Nanobody edits at a strand and helix surface of O13800

The target is the protein with UniProt accession O13800, represented here by a sequence that may cover a single domain. Its site combines a β-strand with neighboring helices and loops, and carries both hydrophobic and charged side chains.

Target sequence: MNQVTQFSGNSANLMLYWILKSYYSRFDRIMWIDTLGTFNPAALPLPCLEKTMLVRSFDAQGLKDAVDELESNLKSSEDQAYALCIDSFSNPIGLLMAQGNISFAHAFMMTLGRKCRILTRKFRLAVYLSTSLVYIKQLHLSKPALGNSWPFCLDHSYILEDQQHNKCLVHCNQSRKDLLGCSQLFLLLKGSFTHEYLTIDFYNGTPVSVSSKLHVSPSLYHSSTLNSPS

Starting nanobody (VHH) sequence: DVQLVESGGGLVQPGGSLRLSCAASGRTFSSYAVGWFRQAPGKEREFIGAISGSGGSTYYAVSEKGRFTISRDNSKNTLYLQMNSLRPEDTAVYYCAAKEYFTAVSYSDYDYWGQGTLVTVSS

Co-folded model of the target and the binder:
Amino acid sequence: MNQVTQFSGNSANLMLYWILKSYYSRFDRIMWIDTLGTFNPAALPLPCLEKTMLVRSFDAQGLKDAVDELESNLKSSEDQAYALCIDSFSNPIGLLMAQGNISFAHAFMMTLGRKCRILTRKFRLAVYLSTSLVYIKQLHLSKPALGNSWPFCLDHSYILEDQQHNKCLVHCNQSRKDLLGCSQLFLLLKGSFTHEYLTIDFYNGTPVSVSSKLHVSPSLYHSSTLNSPS
Amino acid sequence: DVQLVESGGGLVQPGGSLRLSCAASGRTFSSYAVGWFRQAPGKEREFIGAISGSGGSTYYAVSEKGRFTISRDNSKNTLYLQMNSLRPEDTAVYYCAAKEYFTAVSYSDYDYWGQGTLVTVSS
């Protein structure tokens, strides 16, 4: 709950919908920031929609204004639990960078990300972000957009790689162990994962097990944070 | 200060569409967040949605967001509410409202209000 979690890839928004479908009963209020104009209300149950404030923000200032509005809501709400979903965080930042002042765009992004993380520590808030991927040909892999400093604003980062037959492989890109109630990723993109990647099993909307298949690489990033025995 | 006048209300059949306008006069319209509310007979005033001063963010309450769209034209000092697929339960007096600051209490703390325009959805 009180964490900033990123999902990266073309199917990342499906993960945001799945999280809300599974956990909307744990939240009193939901804010969905739609920066792409693609929000699909049919993807969510009516009780979930009734708690949801949809925000359409097509530039970086609009995204900041929405987060400031959420902060005001959190301050005026007694002990209510909130979810913030941003689909997509990378789009308005990318547009700001395209305007030519990269240093300003980077500072803007980092300020906003730190604010989200501070809010999750101060209030009963969970933050779920979607971002795009950038393919790195030399490494034959994709990584989240927004550069090397952005991960410092995140508690968890997962990379979604689309597969055939409505499957998605989930890589754990980053996970903090030191958080109270260290969360396991809830993931269902309609199907099972069959490759050497992180799979999270759901039971009644709660994570009950985490499994991974280690890729040929001995880098245990996929398993070391989630499969470690107590 | 800003003065607000709604227009475009009237009688419409179920499934129909209607566009409400809110004309603003007074000081610079672009410095205000503006929103739409409605009040059905015997019910409390309900927040529909709002739009930031720049128009960069629009806010929608509840499931109506698929049928209603809020927009603004700062060159004409006008706020719009486009309503599609209207139902009898959309019958209400519709109000526009404005505030200089957008806060958590923004759903109840609008400073300036129009007189309202009646929308009736009936066969």
């Amino acid at each position: 709950m009180n964490q900033v979690t990123q999902f990266s890839g073309n199917s990342a928004n499906l993960m945001l919908y799945w999280i809300l479908k599974s956990y909307y009963s744990r939240f009193d209020r939901i804010m969905w920031i739609d920066t792409l104009g693609t929000f699909n209300p049919a993807a969510l149950p009516l009780p979930c929609l009734e708690k949801t404030m949809l925000v359409r923000s097509f530039d970086a200032q609009g995204l900041k204004d929405a987060v400031d509005e959420l902060e005001s809501n959190l301050k005026s709400s007694e002990d209510q639990a909130y979810a913030l979903c941003i689909d997509s965080f990378s789009n308005p930042i990318g547009l700001l960078m395209a305007q030519g002042n990269i240093s300003f765009a980077h500072a803007f992004m980092m300020t906003l990300g730190r604010k989200c993380r501070i809010l999750t520590r101060k209030f009963r808030l969970a933050v779920y972000l979607s971002t795009s991927l950038v393919y790195i040909k030399q490494l034959h892999l994709s990584k989240p957009a927004l550069g090397n400093s952005w991960p410092f604003c995140l508690d968890h980062s997962y990379i979604l790689e689309d597969q055939q037959h409505n499957k998605c492989l989930v890589h754990c890109n980053q996970s903090r162990k030191d958080l109270l109630g260290c969360s396991q990723l809830f993931l269902l993109l309609k199907g099972s994962f069959t490759h050497e990647y992180l799979t999270i099993d759901f039971y009644n909307g709660t994570p009950v097990s985490v499994s991974s298949k280690l890729h040929v690489s001995p880098s245990l990033y996929h398993s070391s944070t989630l499969n470690s025995p107590s | 200060d800003v003065q607000l006048v709604e227009s475009g209300g009237g009688l419409v059949q179920p499934g129909g569409s209607l566009r409400l306008s809110c004309a603003a006069s007074g000081r610079t319209f672009s410095s205000y967040a503006v929103g739409w509310f409605r009040q059905a007979p015997g019910k409390e005033r309900e927040f529909i949605g709002a739009i930031s001063g720049s128009g960069g963010s629009t806010y929608y309450a509840v499931s109506e967001k698929g049928r209603f769209t809020i927009s603004r034209d700062n060159s004409k000092n006008t706020l719009y509410l486009q309503m599609n697929s209207l139902r009898p339960e959309d019958t209400a007096v519709y109000y526009c409202a404005a505030k200089e600051y957008f806060t958590a209490v923004s759903y109840s703390d609008y400073d300036y209000w129009g007189q309202g325009t009646l929308v009736t959805v009936s066969s």

Residues are numbered sequentially along each chain, not by an antibody scheme. Every structure and outcome described here is a computed prediction, and none is a laboratory measurement.

In the starting design, binder T58, Y60 and V62 form backbone hydrogen bonds with target R56, L54 and T52, respectively, while CDR3 meets the target helix bearing E69 and N73. Each new design is compared with its parent, the best design so far, and its edits are carried forward only if it ranks higher.

With V62I+K65W, predicted binding is essentially unchanged. Binder I62 trades the backbone bond to target T52 for packing against F39, L49 and L54, and binder W65 reaches target P41. The gains and losses may offset each other.

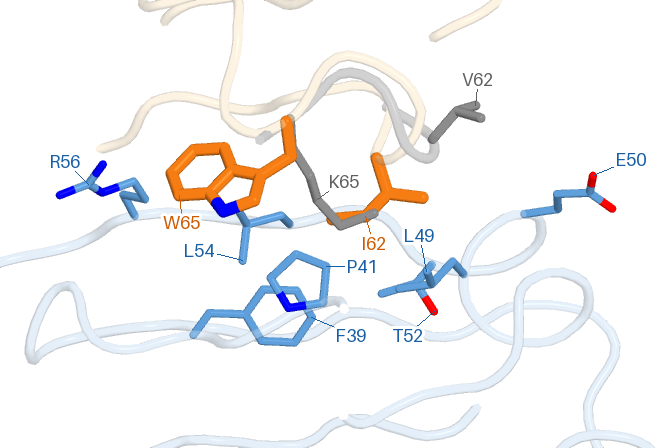
V62I+K65W is shown near target F39, P41, L49 and L54, with old side chains in gray, new ones in orange and target residues in blue. These views use one predicted model apiece and draw its polar contacts as dashes; the text goes by what most predictions agree on, which may be fewer bonds.

V62F ranks higher and becomes the parent. This framework position again loses its bond to target T52, but the ring lies against F39, P41, L49 and L54, and binder K65 now rests on target L46. Fuller coverage of this hydrophobic patch plausibly explains the gain.

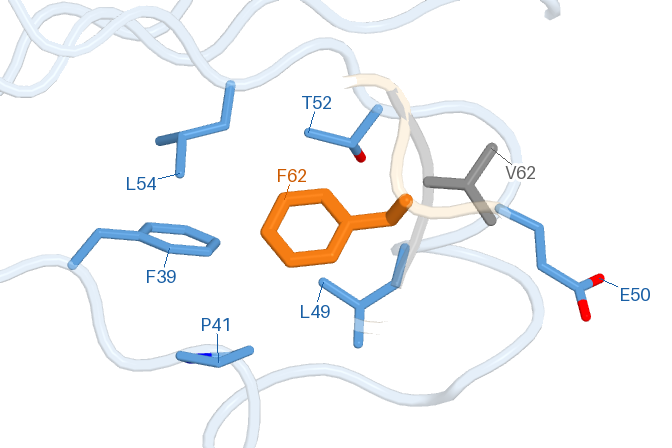
V62F is shown with target F39, P41, L49 and L54.

S57D is computed to be strongly unfavorable. The binder's CDR2 serine hydrogen bonds to target S57, whereas the aspartate variant cannot be placed reliably. Repulsion from acidic target residues such as D59 and D65 is possible, but there are no dependable contacts to confirm it.

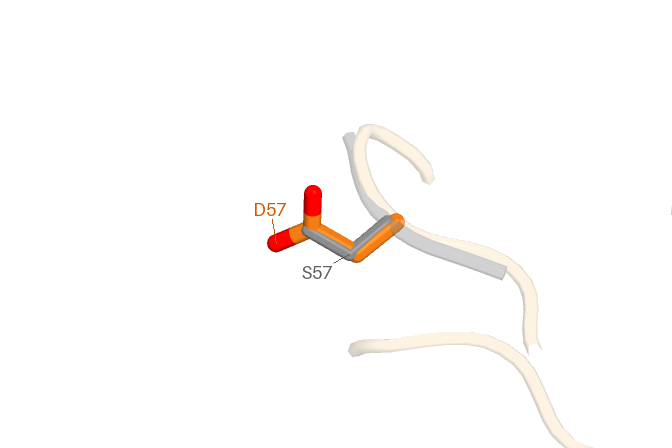
S57D is shown with the old binder laid onto the new pose, with no target residue close enough to draw.

F62I leaves predicted affinity about level. The binder shifts, however, so that I62 meets target S72 instead of the hydrophobic patch, and binder K65 leaves target L46. The tie therefore says little about how isoleucine fits the patch.

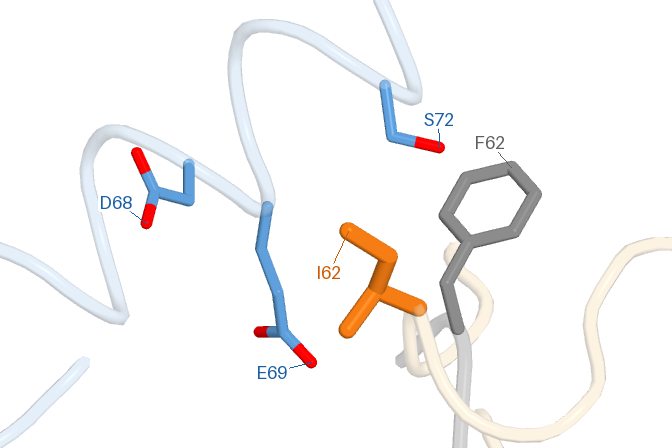
F62I is shown near target D68, E69 and S72, with the old binder laid onto the new pose.

Predicted affinity falls sharply with T103R+S106Y. In the parent's CDR3, T103 only grazes target E69 and S106 has no lasting contact. With both enlarged, no trustworthy binding arrangement emerges, so contacts cannot show which edit is responsible.

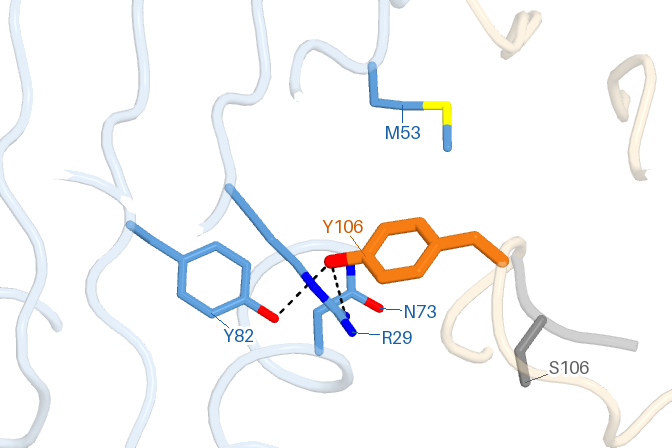
S106Y is shown with target R29, M53, N73 and Y82.

F62V+Y107W ranks lower. Binder V62 recovers the backbone bond to target T52 but no longer reaches P41, while binder W107 adds packing against target R29 and M53. Shrinking the side chain in the patch may be the cost, although the edits are not separated here.

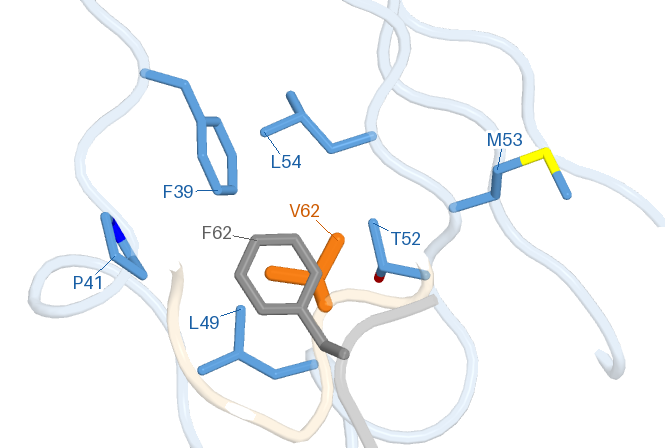
F62V is shown with target F39, P41, L49, T52, M53 and L54.

G56S+T58E+F62L+S106F is computed to be favorable, and all four edits pass into the new parent. In CDR2, S56 extends the backbone pairing to target F58 and hydrogen bonds to D59, where glycine had only brushed the surface. Binder E58 keeps its backbone bond to target R56, adds a salt bridge with it and lies against target F58. Binder L62 stays in the hydrophobic patch, and F106, unlike the serine before it, engages target M53, E69 and N73. Any of these changes could contribute.

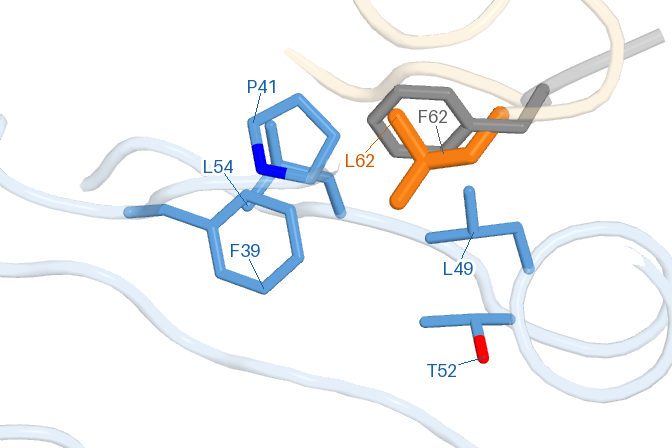
F62L is shown with target F39, P41, L49, T52 and L54.

With K65Y, predicted binding is probably reduced. The binder's lysine lies against target L46, whereas tyrosine turns to F39, P41 and L54, a surface that binder L62 already partly covers. The hydrogen bond from binder S56 to target D59 also disappears, and either loss could matter.

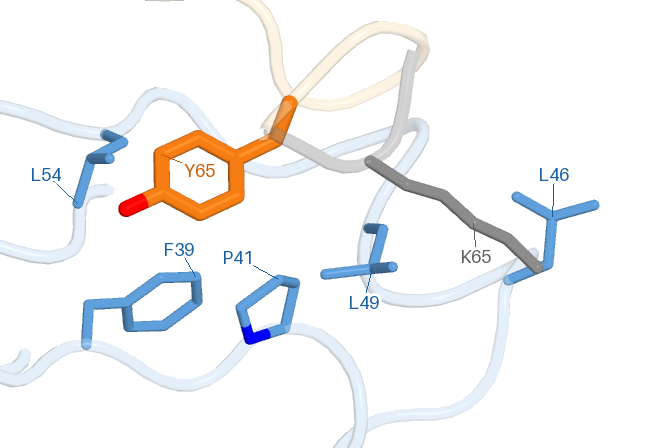
K65Y is shown with target F39, P41, L46, L49 and L54.

Predicted affinity rises with F102R+F106M, which becomes the parent. Binder position 102 goes from a marginal contact with target E69 to no persistent contact. Binder M106 keeps target M53 but gives up E69 and N73. The interface loses contacts at both positions, so these do not explain the improvement.

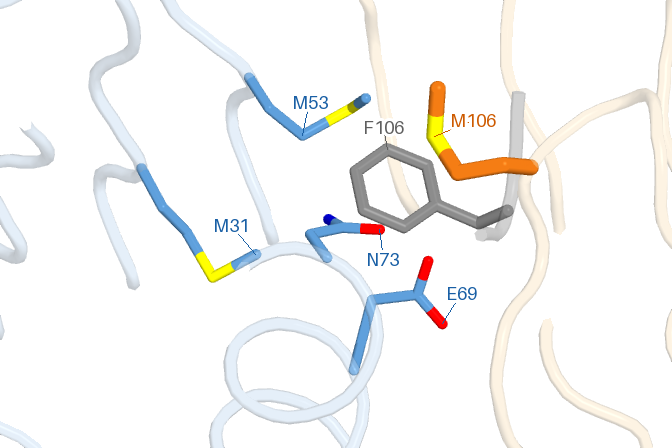
F106M is shown with target M31, M53, E69 and N73.

S56N+Y59F ranks alongside the parent. Binder N56 preserves the bonds to target F58 and D59, and binder F59 covers target M53, V55 and E69 just as tyrosine does. This suggests that the tyrosine hydroxyl is dispensable and that either small polar residue serves at 56.

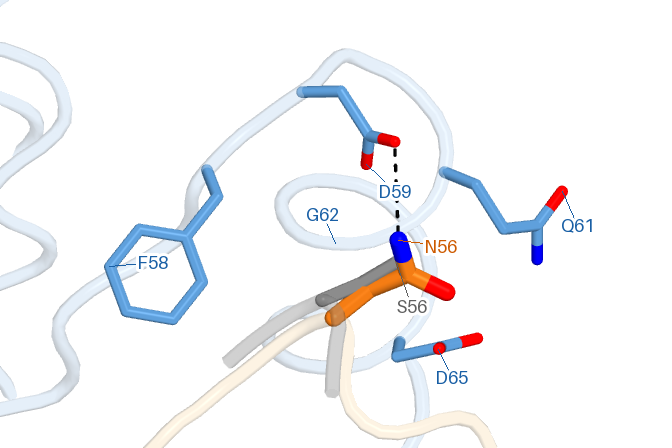
S56N is shown with target F58, D59, Q61, G62 and D65.

R102Q makes no appreciable difference to predicted binding. Neither side chain holds a stable contact with the target, so a positive charge at binder position 102 appears unnecessary.

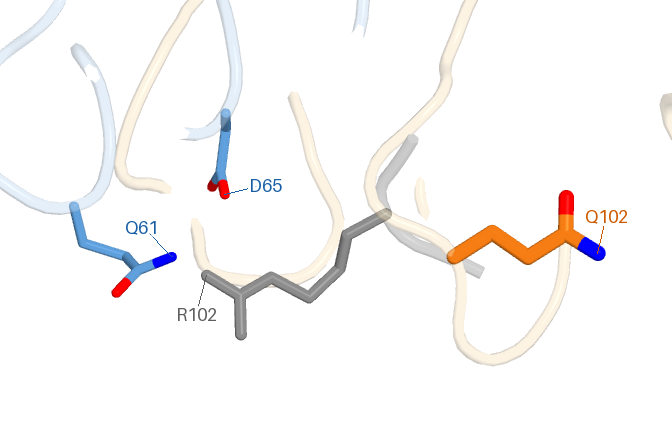
R102Q is shown with target Q61 and D65.

S56N+Y59F+A104L is computed to be roughly neutral. Binder N56 again keeps its hydrogen bonds, while F59 exchanges target M53 for A66. Binder L104 presses against target E69 and S72, which alanine only skims, but the added packing brings no evident benefit in this combination.

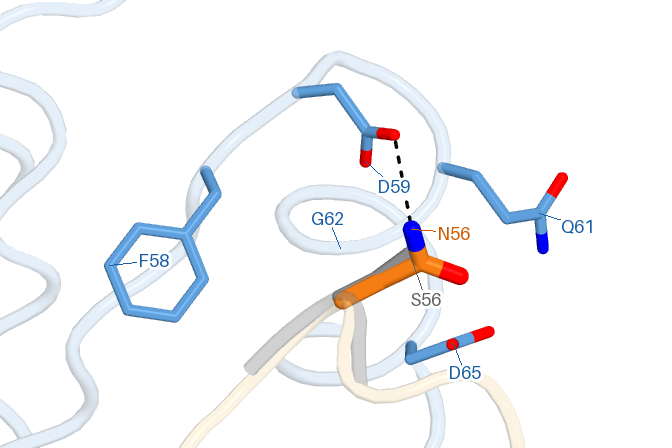
S56N is shown beside target F58, D59, Q61, G62 and D65.

K65Y, now made on the parent carrying R102 and M106, ranks lower. Tyrosine again leaves target L46, this time for P41 and L54. Binder Y60 also loses its packing against target L54, and binder V105 its backbone hydrogen bond to target E69. The ring may compete for surface that its neighbors already use.

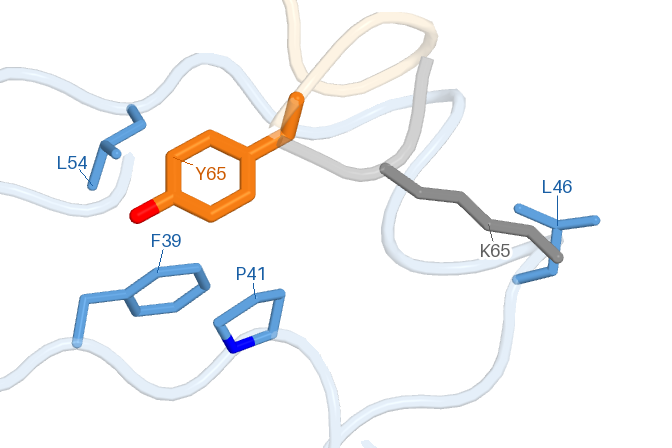
K65Y is shown with target F39, P41, L46 and L54.

Predicted binding is reduced by L62V. Both binder residues keep the backbone bond to target T52, but valine touches M53 and falls short of F39. This single edit supports the inference that the patch favors a longer reach than valine offers.

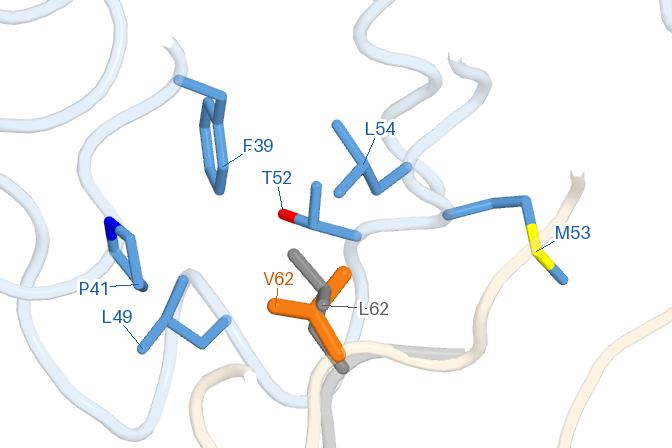
L62V is shown with target F39, P41, L49, T52, M53 and L54.

The best design overall carries G56S+T58E+V62L+F102R+S106M relative to the start. It ranks far above the starting nanobody, and its interface is predicted with moderate confidence.

Final sequence: DVQLVESGGGLVQPGGSLRLSCAASGRTFSSYAVGWFRQAPGKEREFIGAISGSGSSEYYALSEKGRFTISRDNSKNTLYLQMNSLRPEDTAVYYCAAKEYRTAVMYSDYDYWGQGTLVTVSS

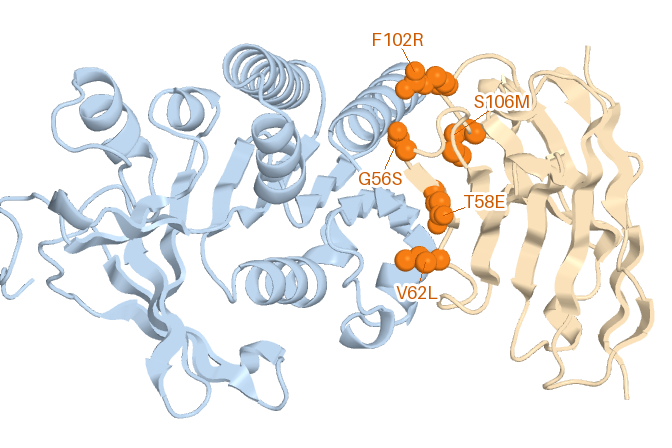
The whole final complex is shown with the target in pale blue, the binder in pale orange and the side chains that differ from the start as orange spheres.

The predictions favor a binder whose CDR2 and adjoining framework run along the target strand, with positions 56, 58, 60 and 62 making backbone bonds to target F58, R56, L54 and T52. The clearest side-chain preference is at binder 62, where leucine or phenylalanine suits the patch around target F39, L49 and L54 better than valine, while isoleucine remains ambiguous. Serine or asparagine at binder 56 can bond to target D59, and glutamate at binder 58 complements target R56, although neither position's benefit is isolated and the salt bridge is not retained in the final model.

Around this core, the favored binder has an aromatic ring at 59 over target V55 and E69, lysine at 65 against target L46, and F47 and M106 against target M53, with binder V105 holding target E69. Binder position 102 accepts arginine or glutamine. The predictions argue against aspartate at binder 57, tyrosine at 65, a return to valine at 62 and the pair T103R+S106Y, and they do not reward extra contacts for their own sake.